# An antibody Fv against a DUF4156 domain-containing protein

A site that mixes arginines and aspartates with a short stretch of nonpolar helix poses a twofold chemical problem: a binder must cover the hydrocarbon surface while offering partners to any charges it takes out of water. The target here, a DUF4156 domain-containing protein from Roseobacteraceae, presented such a site. All structures and binding outcomes below came from computational prediction, and none was measured.

Target sequence: MKLAVAGVVALGVLAGCTDSQNRIAFDGQYFRTKVSKVDKQRHVFTVRIRDVARSLDGAREAGRHAGVSYCVENYGSSKITWAVGPDTPPEELQIVDNTLVFQGVCPQL

Starting Fv: VH: QVQLVQSGAEVKKPGASVKVSCKASGYTFTSYSIQWVRQAPGQGLEWMGEIDPEEGETEYTENFKDRVTMTRDTSTSTVYMELSSLRSEDTAVYYCARWYLSKYGSSILDVWGQGTLVTVSS VL: DIQMTQSPSSLSASVGDRVTITCGASENIRSELNWYQQKPGKAPKLLIYGADKLADGVPSRFSGSGSGTDFTLTISSLQPEDFATYYCQNGRKLPVTFGQGTKVEIK

Here is the predicted structure of the unmutated complex.
Amino acid sequence: MKLAVAGVVALGVLAGCTDSQNRIAFDGQYFRTKVSKVDKQRHVFTVRIRDVARSLDGAREAGRHAGVSYCVENYGSSKITWAVGPDTPPEELQIVDNTLVFQGVCPQL
Amino acid sequence: QVQLVQSGAEVKKPGASVKVSCKASGYTFTSYSIQWVRQAPGQGLEWMGEIDPEEGETEYTENFKDRVTMTRDTSTSTVYMELSSLRSEDTAVYYCARWYLSKYGSSILDVWGQGTLVTVSS
Amino acid sequence: DIQMTQSPSSLSASVGDRVTITCGASENIRSELNWYQQKPGKAPKLLIYGADKLADGVPSRFSGSGSGTDFTLTISSLQPEDFATYYCQNGRKLPVTFGQGTKVEIK
């Protein structure tokens, strides 16, 4: 059984078999993501995906998953309008210091 | 100016260990992983593994996982590759290189260290 | 892992010759294929990225083509400074994989 640990915290390695089962791989890689609301508008958000050089396809899907999770949790819907998102062509993506940034809008009911 | 500067050449006996340093400058050290690639005389490029300097996470090829250890020191922007239980076939030039996602979506080794010759002989 | 296979392993050519080197990938990598040039005693240098984009400072006699699994590096008119070893490299995702290299020698 693969019990690989790719966690951020070194001490989690000792319990790491269970911690590695909590992470979702995208294109065989693990990515750290952060979702933030834009100003005071909870339905407008950004997603930051670090370590994108591991796999751009993986990074795109990690960002899609993070944005969908955010909108489902807060608005009960996965229909997102992306300004810059997982299907944006590579030359139009926003990448600074190996970090990809998406911006999207959750659906409002 | 992005640079990777490696430690100098080493001569070792079989069974010893070697630790090669790679000092980064000119960029945010913790944002990009460092790949280690070796090249035996007259041979091609062989990927050994990588280190993510932010958290110190590593990944090694099967051929090296039992003998290689990669570490970093964020205060000096330096990564290290240590290879133990050296054999004569480990004689090679060892390179560090930065892993970078290009504008068109292809990931490249955009900056290379100058290489470190490690000679293993009796 | 994505395996890279180069052909030929070596070739001999004269200044002014047109040189073609091929690289095959074990799975579809779209256009995410890179080429490096390595001269003796030096680190590899990026030559072409994304199959056909010239790196900064690379002369226009170098060109790349291909997509999917089949890629080609062409030197339209070989110069003395082009005698080197050329490597293709999978740029689609980790782990890093290289072709075995093609040594271009003086005839």

Residues were numbered sequentially along each chain, without an antibody numbering scheme. Each step was made on the current lead, initially the starting Fv, and compared with it.

## CDR-H3 and the neighbouring loops

Step 1 made the heavy-chain change Y100K in CDR-H3, where the tyrosine only grazed target A53. The variant was level with the current lead in silico and was not kept. Lysine grazed A53 in the same way, suggesting that this side chain contributed little to the interface.

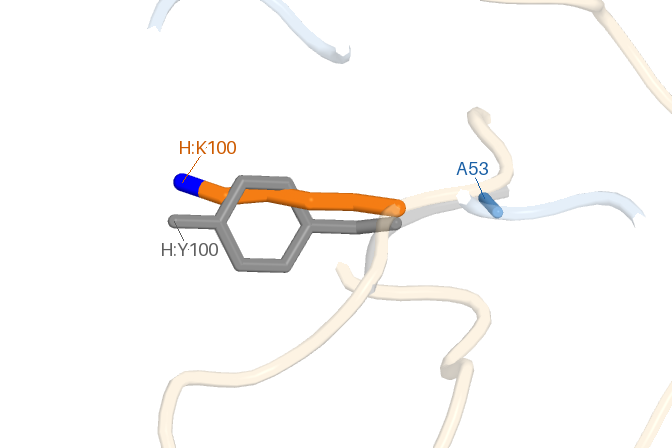
Heavy-chain Y100K beside target A53, with the old side chain in gray, the new one in orange and the target in blue. The close-ups each come from a single predicted structure, whose polar contacts are dashed; the text follows the consensus of the predictions, so the two can differ.

Step 2 combined heavy-chain E59T/G105N/S107H with light-chain R30L. Heavy-chain E59 lay at the fringe of target R54, G105 brushed target L56 and P90, and S107 hydrogen-bonded to the backbone of target A53. Light-chain R30 formed a salt bridge with target D57. This design underperformed by a large margin, and the model could not place it reliably. Crowding against the helix and loss of the salt bridge were plausible causes, but could not be separated.

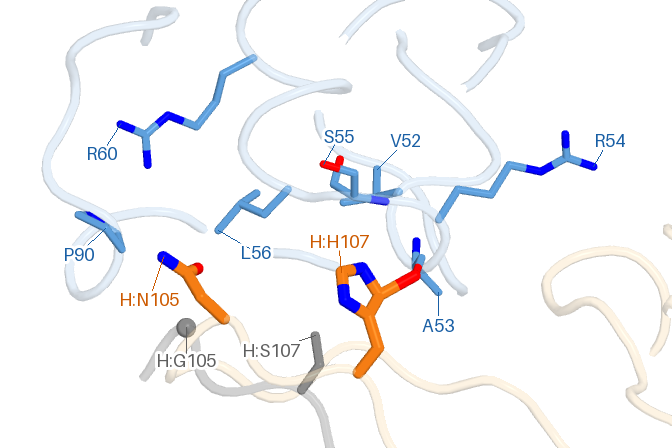
Heavy-chain S107H and G105N near target residues V52 to L56, R60 and P90.

In step 3, the changes were heavy-chain Y32Q/D52E/E54W/L101V. Y32 rested against target D97 and N98, and L101 against target V52, A53 and L56. D52 and E54 formed salt bridges with target R32 and R50 respectively, with D52 also near the like charge of target D51. The modelled interface deteriorated severely, leaving no dependable binding geometry. Nonpolar and charged contacts had been disturbed together, so no single change could be blamed.

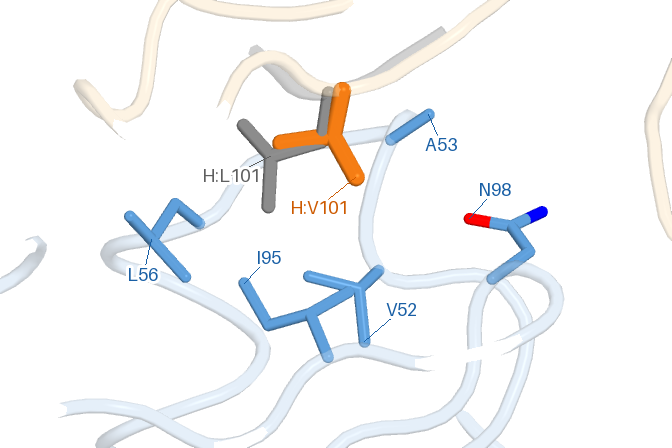
Heavy-chain L101V among target V52, A53, L56, I95 and N98.

Step 4 paired heavy-chain D52E/E55A/L101S with light-chain R92F. Heavy-chain D52 and E55 both formed salt bridges with target R32, L101 covered the nonpolar helix surface, and light-chain R92 bridged target D27 and D57. The result was far inferior by the score, and its placement was uncertain. Removing charged partners on both chains while putting a hydroxyl against hydrocarbon probably cost too much at once.

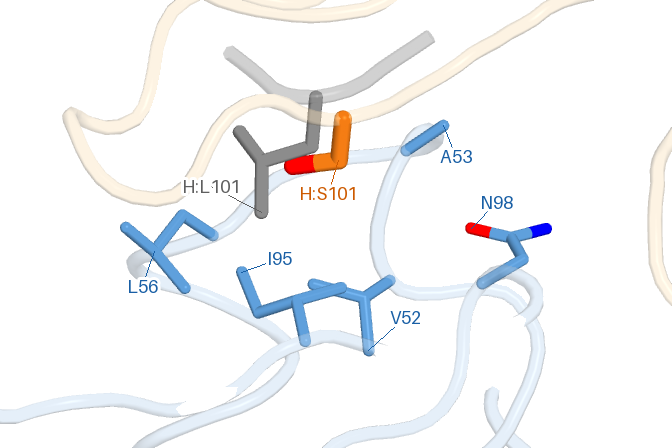
Heavy-chain L101S with target V52, A53, L56, I95 and N98.

## The charged rim

Step 5 tested heavy-chain E54Q, neutralizing the CDR-H2 glutamate that paired with target R50. The score was essentially unchanged, and the current lead stood. Glutamine kept only slight contact with R50, while heavy-chain E55 gained a salt bridge to it and heavy-chain D52 lost its bridge to target R32. The clustered carboxylates appeared able to cover for one another.

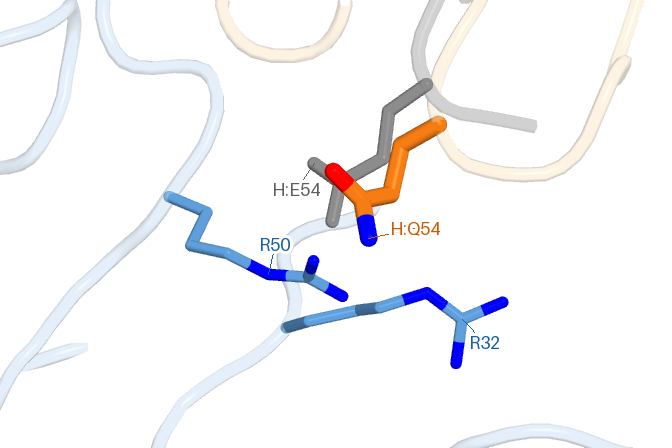
Heavy-chain E54Q beside target R32 and R50.

Heavy-chain K103Y, in step 6, replaced a CDR-H3 lysine in light contact with target P90 and E91. The variant underperformed in silico. Tyrosine lay against E91, and light-chain R92 drew into closer contact with target D57, so the added contacts did not explain the decline. Lysine may have offered useful positive charge near E91 even without a salt bridge.

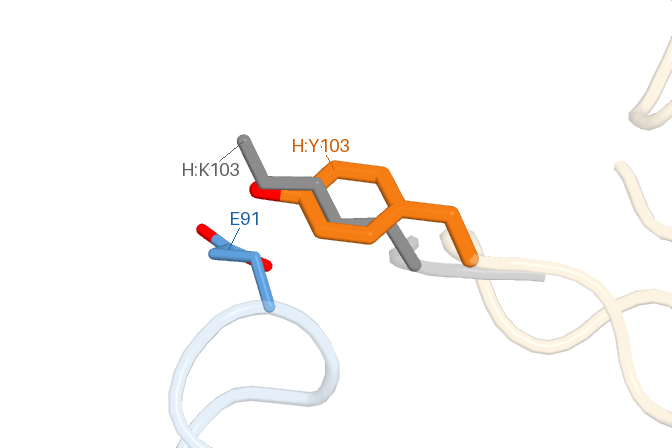
Heavy-chain K103Y next to target E91.

Step 7 introduced light-chain E32Y in CDR-L1, where the glutamate had no stable contact with the target. This design outperformed the current lead and replaced it. Tyrosine lightly touched target L56, D57 and P90, and light-chain R30 now lay against D57 as well as pairing with its charge. Removing a negative charge near D57 may have eased repulsion, while the ring offered some cover to the nonpolar residues.

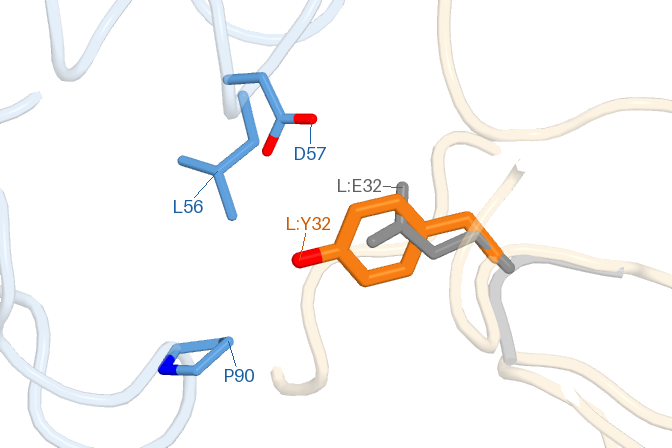
Light-chain E32Y near target L56, D57 and P90.

## Around the target helix and the D97 loop

Step 8 comprised heavy-chain S31A/W99L/Y100K/Y104A. S31 lay against target D97 and hydrogen-bonded to target N98 through its backbone. W99 contacted target A53 and hydrogen-bonded to its backbone, Y100 grazed A53, and Y104 rested on target E91. The modelled interface improved, and all four changes entered the current lead.

Heavy-chain A31 preserved the serine's contacts, L99 kept the packing without the hydrogen bond, K100 remained marginal, and A104 merely brushed target P90. Heavy-chain T28 settled against target D97 and light-chain Y32 gained a hydrogen bond to target D57, while light-chain K93 left target S55. Smaller side chains may have let the loops seat better, though no individual change could be credited.

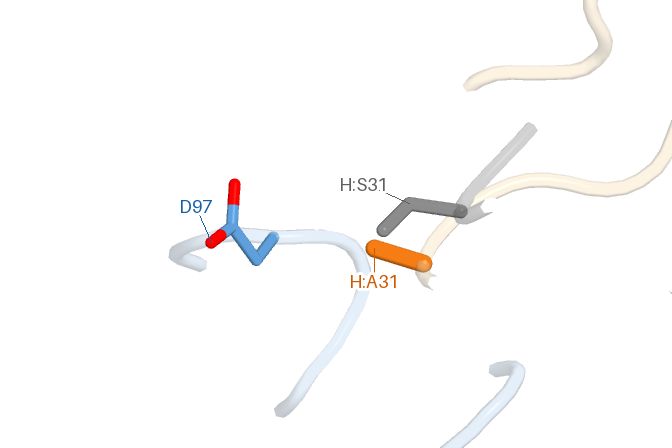
Heavy-chain S31A beside target D97.

Step 9 was heavy-chain T58A, at a CDR-H2 position with no lasting target contact. It scored on a par with the current lead and was set aside. Alanine likewise made no contact. The salt bridge from heavy-chain D52 to target R32 disappeared, again suggesting that this pairing was dispensable on its own.

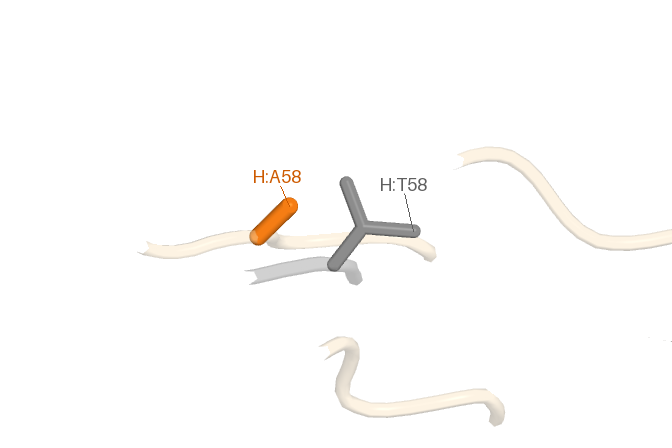
Heavy-chain T58A, with no target residue near enough to draw.

Step 10 joined heavy-chain L101F/G105N/S107G to light-chain Y32F. Heavy-chain L101 covered target V52, A53 and L56, G105 skimmed target L56 and P90, and S107 bonded to the target A53 backbone. Light-chain Y32 hydrogen-bonded to target D57. The design underperformed heavily in silico.

Heavy-chain F101 reached further, to target I95 and N98, and N105 met target L56, but the hydrogen bonds of both deleted hydroxyls were gone. Heavy-chain T28 lost target D97 and A31 lost its bond to target N98, although heavy-chain Y32 gained a bond to D97. The larger ring may have displaced CDR-H1, compounding the polar losses.

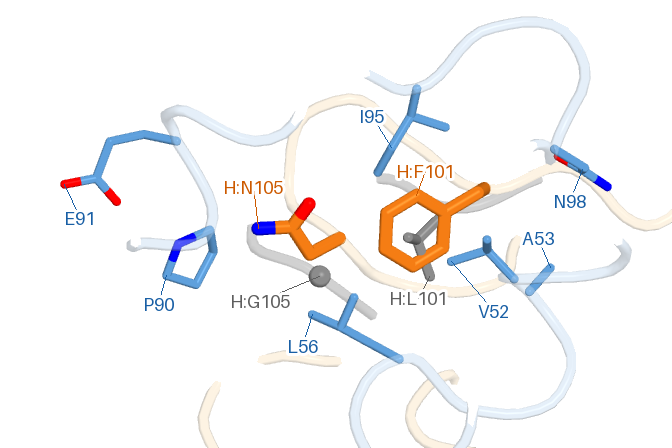
Heavy-chain L101F and G105N among target V52, A53, L56, P90, E91, I95 and N98.

In step 11, heavy-chain Y32A removed the CDR-H1 ring that lay against target D97 and N98. The variant was inferior by the score. Alanine made no stable contact, heavy-chain T28 lost its hold on D97, and heavy-chain A31 lost its backbone bond to N98. The tyrosine therefore seemed to support its neighbours' contacts as well as its own.

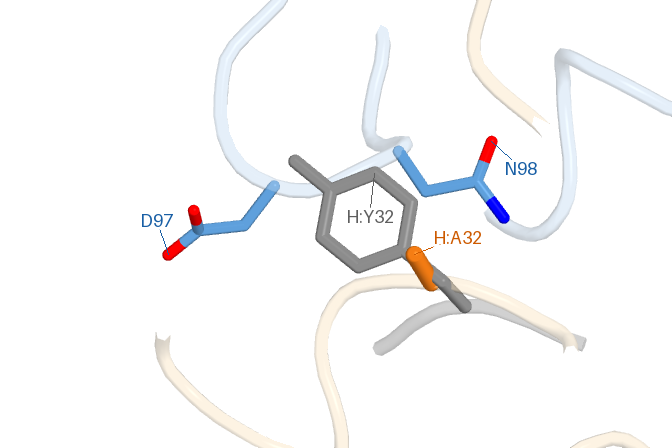
Heavy-chain Y32A opposite target D97 and N98.

Step 12 applied heavy-chain A31Q/E57H/L101F/A104L. A31 contacted target D97 and N98, E57 had no steady partner, L101 sat on the helix, and A104 brushed target P90. The modelled interface deteriorated sharply.

Heavy-chain Q31 retained D97 but lost the N98 bond, and neither H57 nor L104 engaged the target. F101 again extended to target I95 and N98, while heavy-chain T28 lost D97 and light-chain Y32 lost its bond to target D57. The resemblance to step 10 implicated phenylalanine's bulk without isolating it.

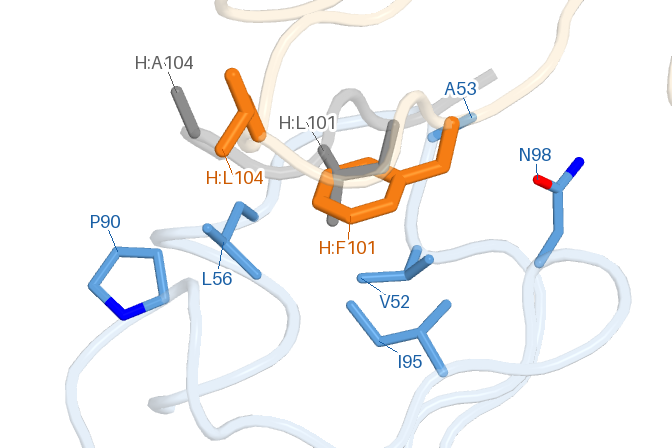
Heavy-chain L101F and A104L with target V52, A53, L56, P90, I95 and N98.

## The helix contacts and their periphery

Heavy-chain I108T, in step 13, altered a CDR-H3 residue that stayed clear of the target. The modelled interface neither improved nor deteriorated appreciably, and the change was dropped. Threonine also stayed clear, consistent with a position having little role in recognition.

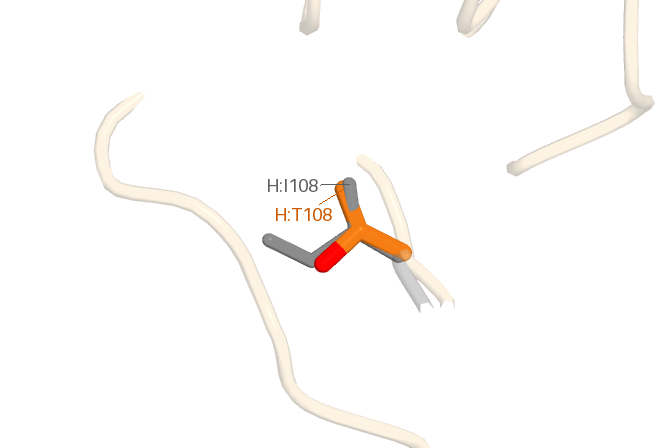
Heavy-chain I108T, with no target residue close enough to show.

Step 14 brought together heavy-chain E54L/T58D/L99F and light-chain Y32G. In the current lead, heavy-chain E54 bridged target R32 and R50, T58 had no stable contact, and L99 lay against target A53. Light-chain Y32 bonded to target D57. This combination underperformed in silico.

Heavy-chain L54 met R50 without pairing its charge, D58 stayed out of contact, and F99 kept A53, while light-chain G32 lost the target. Heavy-chain E57 gained a salt bridge to target R54, but D52 lost R32 and L101 lost A53. The polar losses may have outweighed the gains, with the cause unresolved.

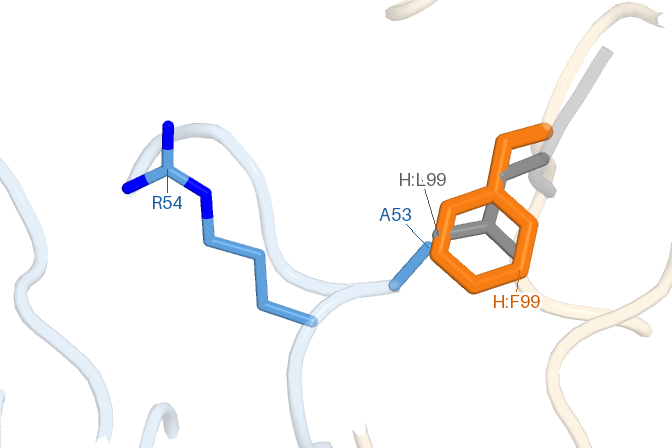
Heavy-chain L99F near target A53 and R54.

Step 15 made the single heavy-chain change S107F, replacing the serine that hydrogen-bonded to the backbone of target A53. The variant was far inferior by the score, and no trustworthy complex was obtained. Phenylalanine cannot donate that bond and probably did not fit against the helix. The histidine and glycine variants, although accompanied by other changes, also fitted a preference for a small side chain bearing a hydrogen-bond donor.

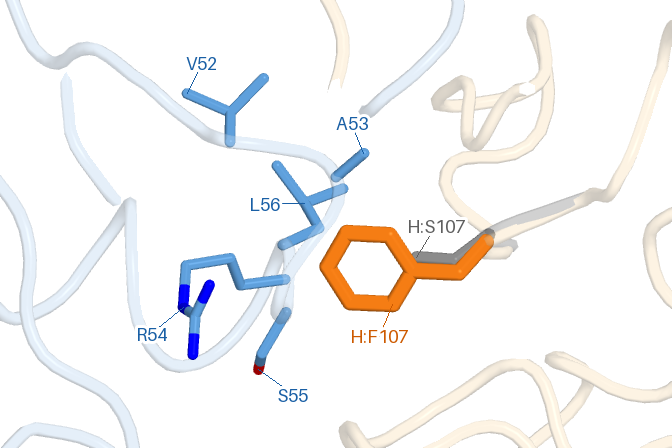
Heavy-chain S107F overlaid on the pose of the current lead, with target V52, A53, R54, S55 and L56.

Step 16 examined light-chain D52S in CDR-L2, where the aspartate had no persistent target contact. The variant matched the current lead in silico and was not retained. Serine made no contact either, so charge here appeared to matter little.

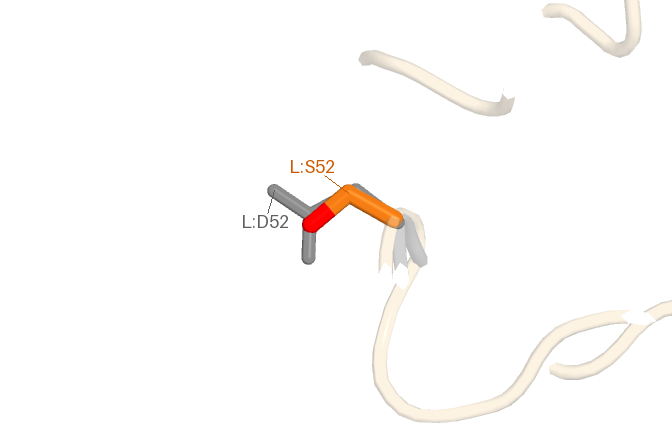
Light-chain D52S, with no target residue within drawing range.

Step 17 consisted of heavy-chain Y32P/D52S/E59D/L101G. Y32 rested on target D97 and N98, D52 paired with target R32 near target D51, E59 had no stable partner, and L101 covered target V52, A53 and L56. The design underperformed by a wide margin.

Heavy-chain P32 and D59 made no steady contact, S52 only grazed target R54, and G101 skimmed target A53 and I95. Heavy-chain T28 lost D97, and light-chain Y32 lost its bond to target D57. Stripping the aromatic and nonpolar side chains together probably undermined both patches.

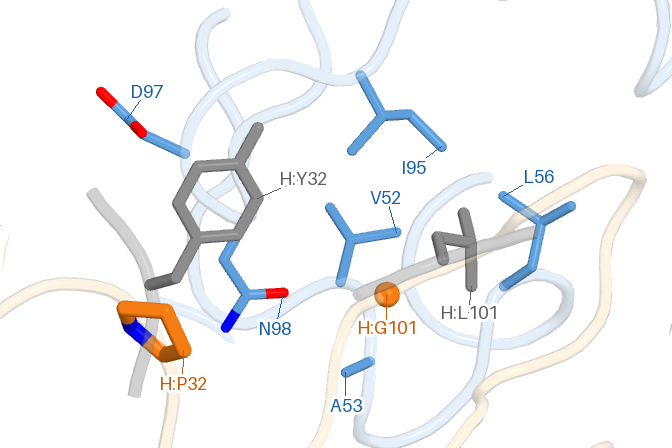
Heavy-chain L101G and Y32P with target V52, A53, L56, I95, D97 and N98.

## What the site asks of a binder

The best design overall came from step 8 and carried light-chain E32Y with heavy-chain S31A/W99L/Y100K/Y104A. It was far superior to the starting Fv by the score, and its interface was predicted with confidence.

Final Fv: VH: QVQLVQSGAEVKKPGASVKVSCKASGYTFTAYSIQWVRQAPGQGLEWMGEIDPEEGETEYTENFKDRVTMTRDTSTSTVYMELSSLRSEDTAVYYCARLKLSKAGSSILDVWGQGTLVTVSS VL: DIQMTQSPSSLSASVGDRVTITCGASENIRSYLNWYQQKPGKAPKLLIYGADKLADGVPSRFSGSGSGTDFTLTISSLQPEDFATYYCQNGRKLPVTFGQGTKVEIK

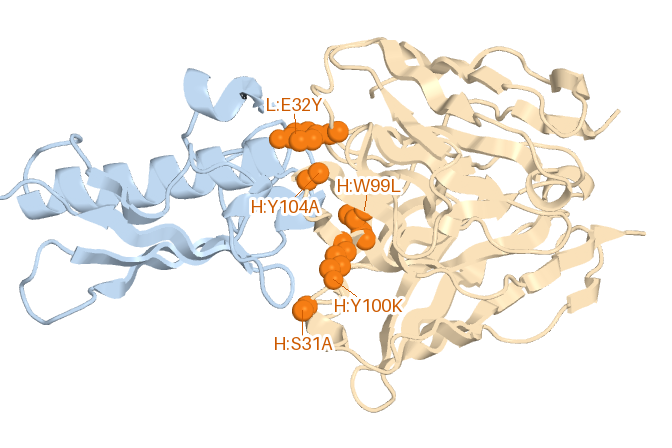
The complete final complex, with the target in pale blue, the binder in pale orange and side chains that differ from the start as orange spheres.

The predictions favored a close, modestly sized fit to the target helix. Heavy-chain S107 supplied a small hydroxyl for the A53 backbone, with heavy-chain L99 and L101 covering the adjacent nonpolar surface. Every design that shrank or enlarged L101 fared much worse, although it was never changed alone. At target D97 and N98, the predictions favored the ring of heavy-chain Y32, supported by T28 and the backbone of A31.

Around this core, the favored design matched the target's charges. Heavy-chain E50 paired with target R54, which light-chain L94 also held, and heavy-chain D52, E54 and E55 served target R32 and R50 with some redundancy. Light-chain R30, R92 and K93 met target D27 and D57. Tyrosine was preferred to glutamate at light-chain position 32, and lysine to tyrosine at heavy-chain position 103.

Heavy-chain positions 58, 100 and 108 and light-chain position 52 tolerated the changes tried. The predictions argued against bulk at heavy-chain position 107, loss of the heavy-chain Y32 ring, and disturbing several established contacts at once, even where a larger side chain touched more of the target.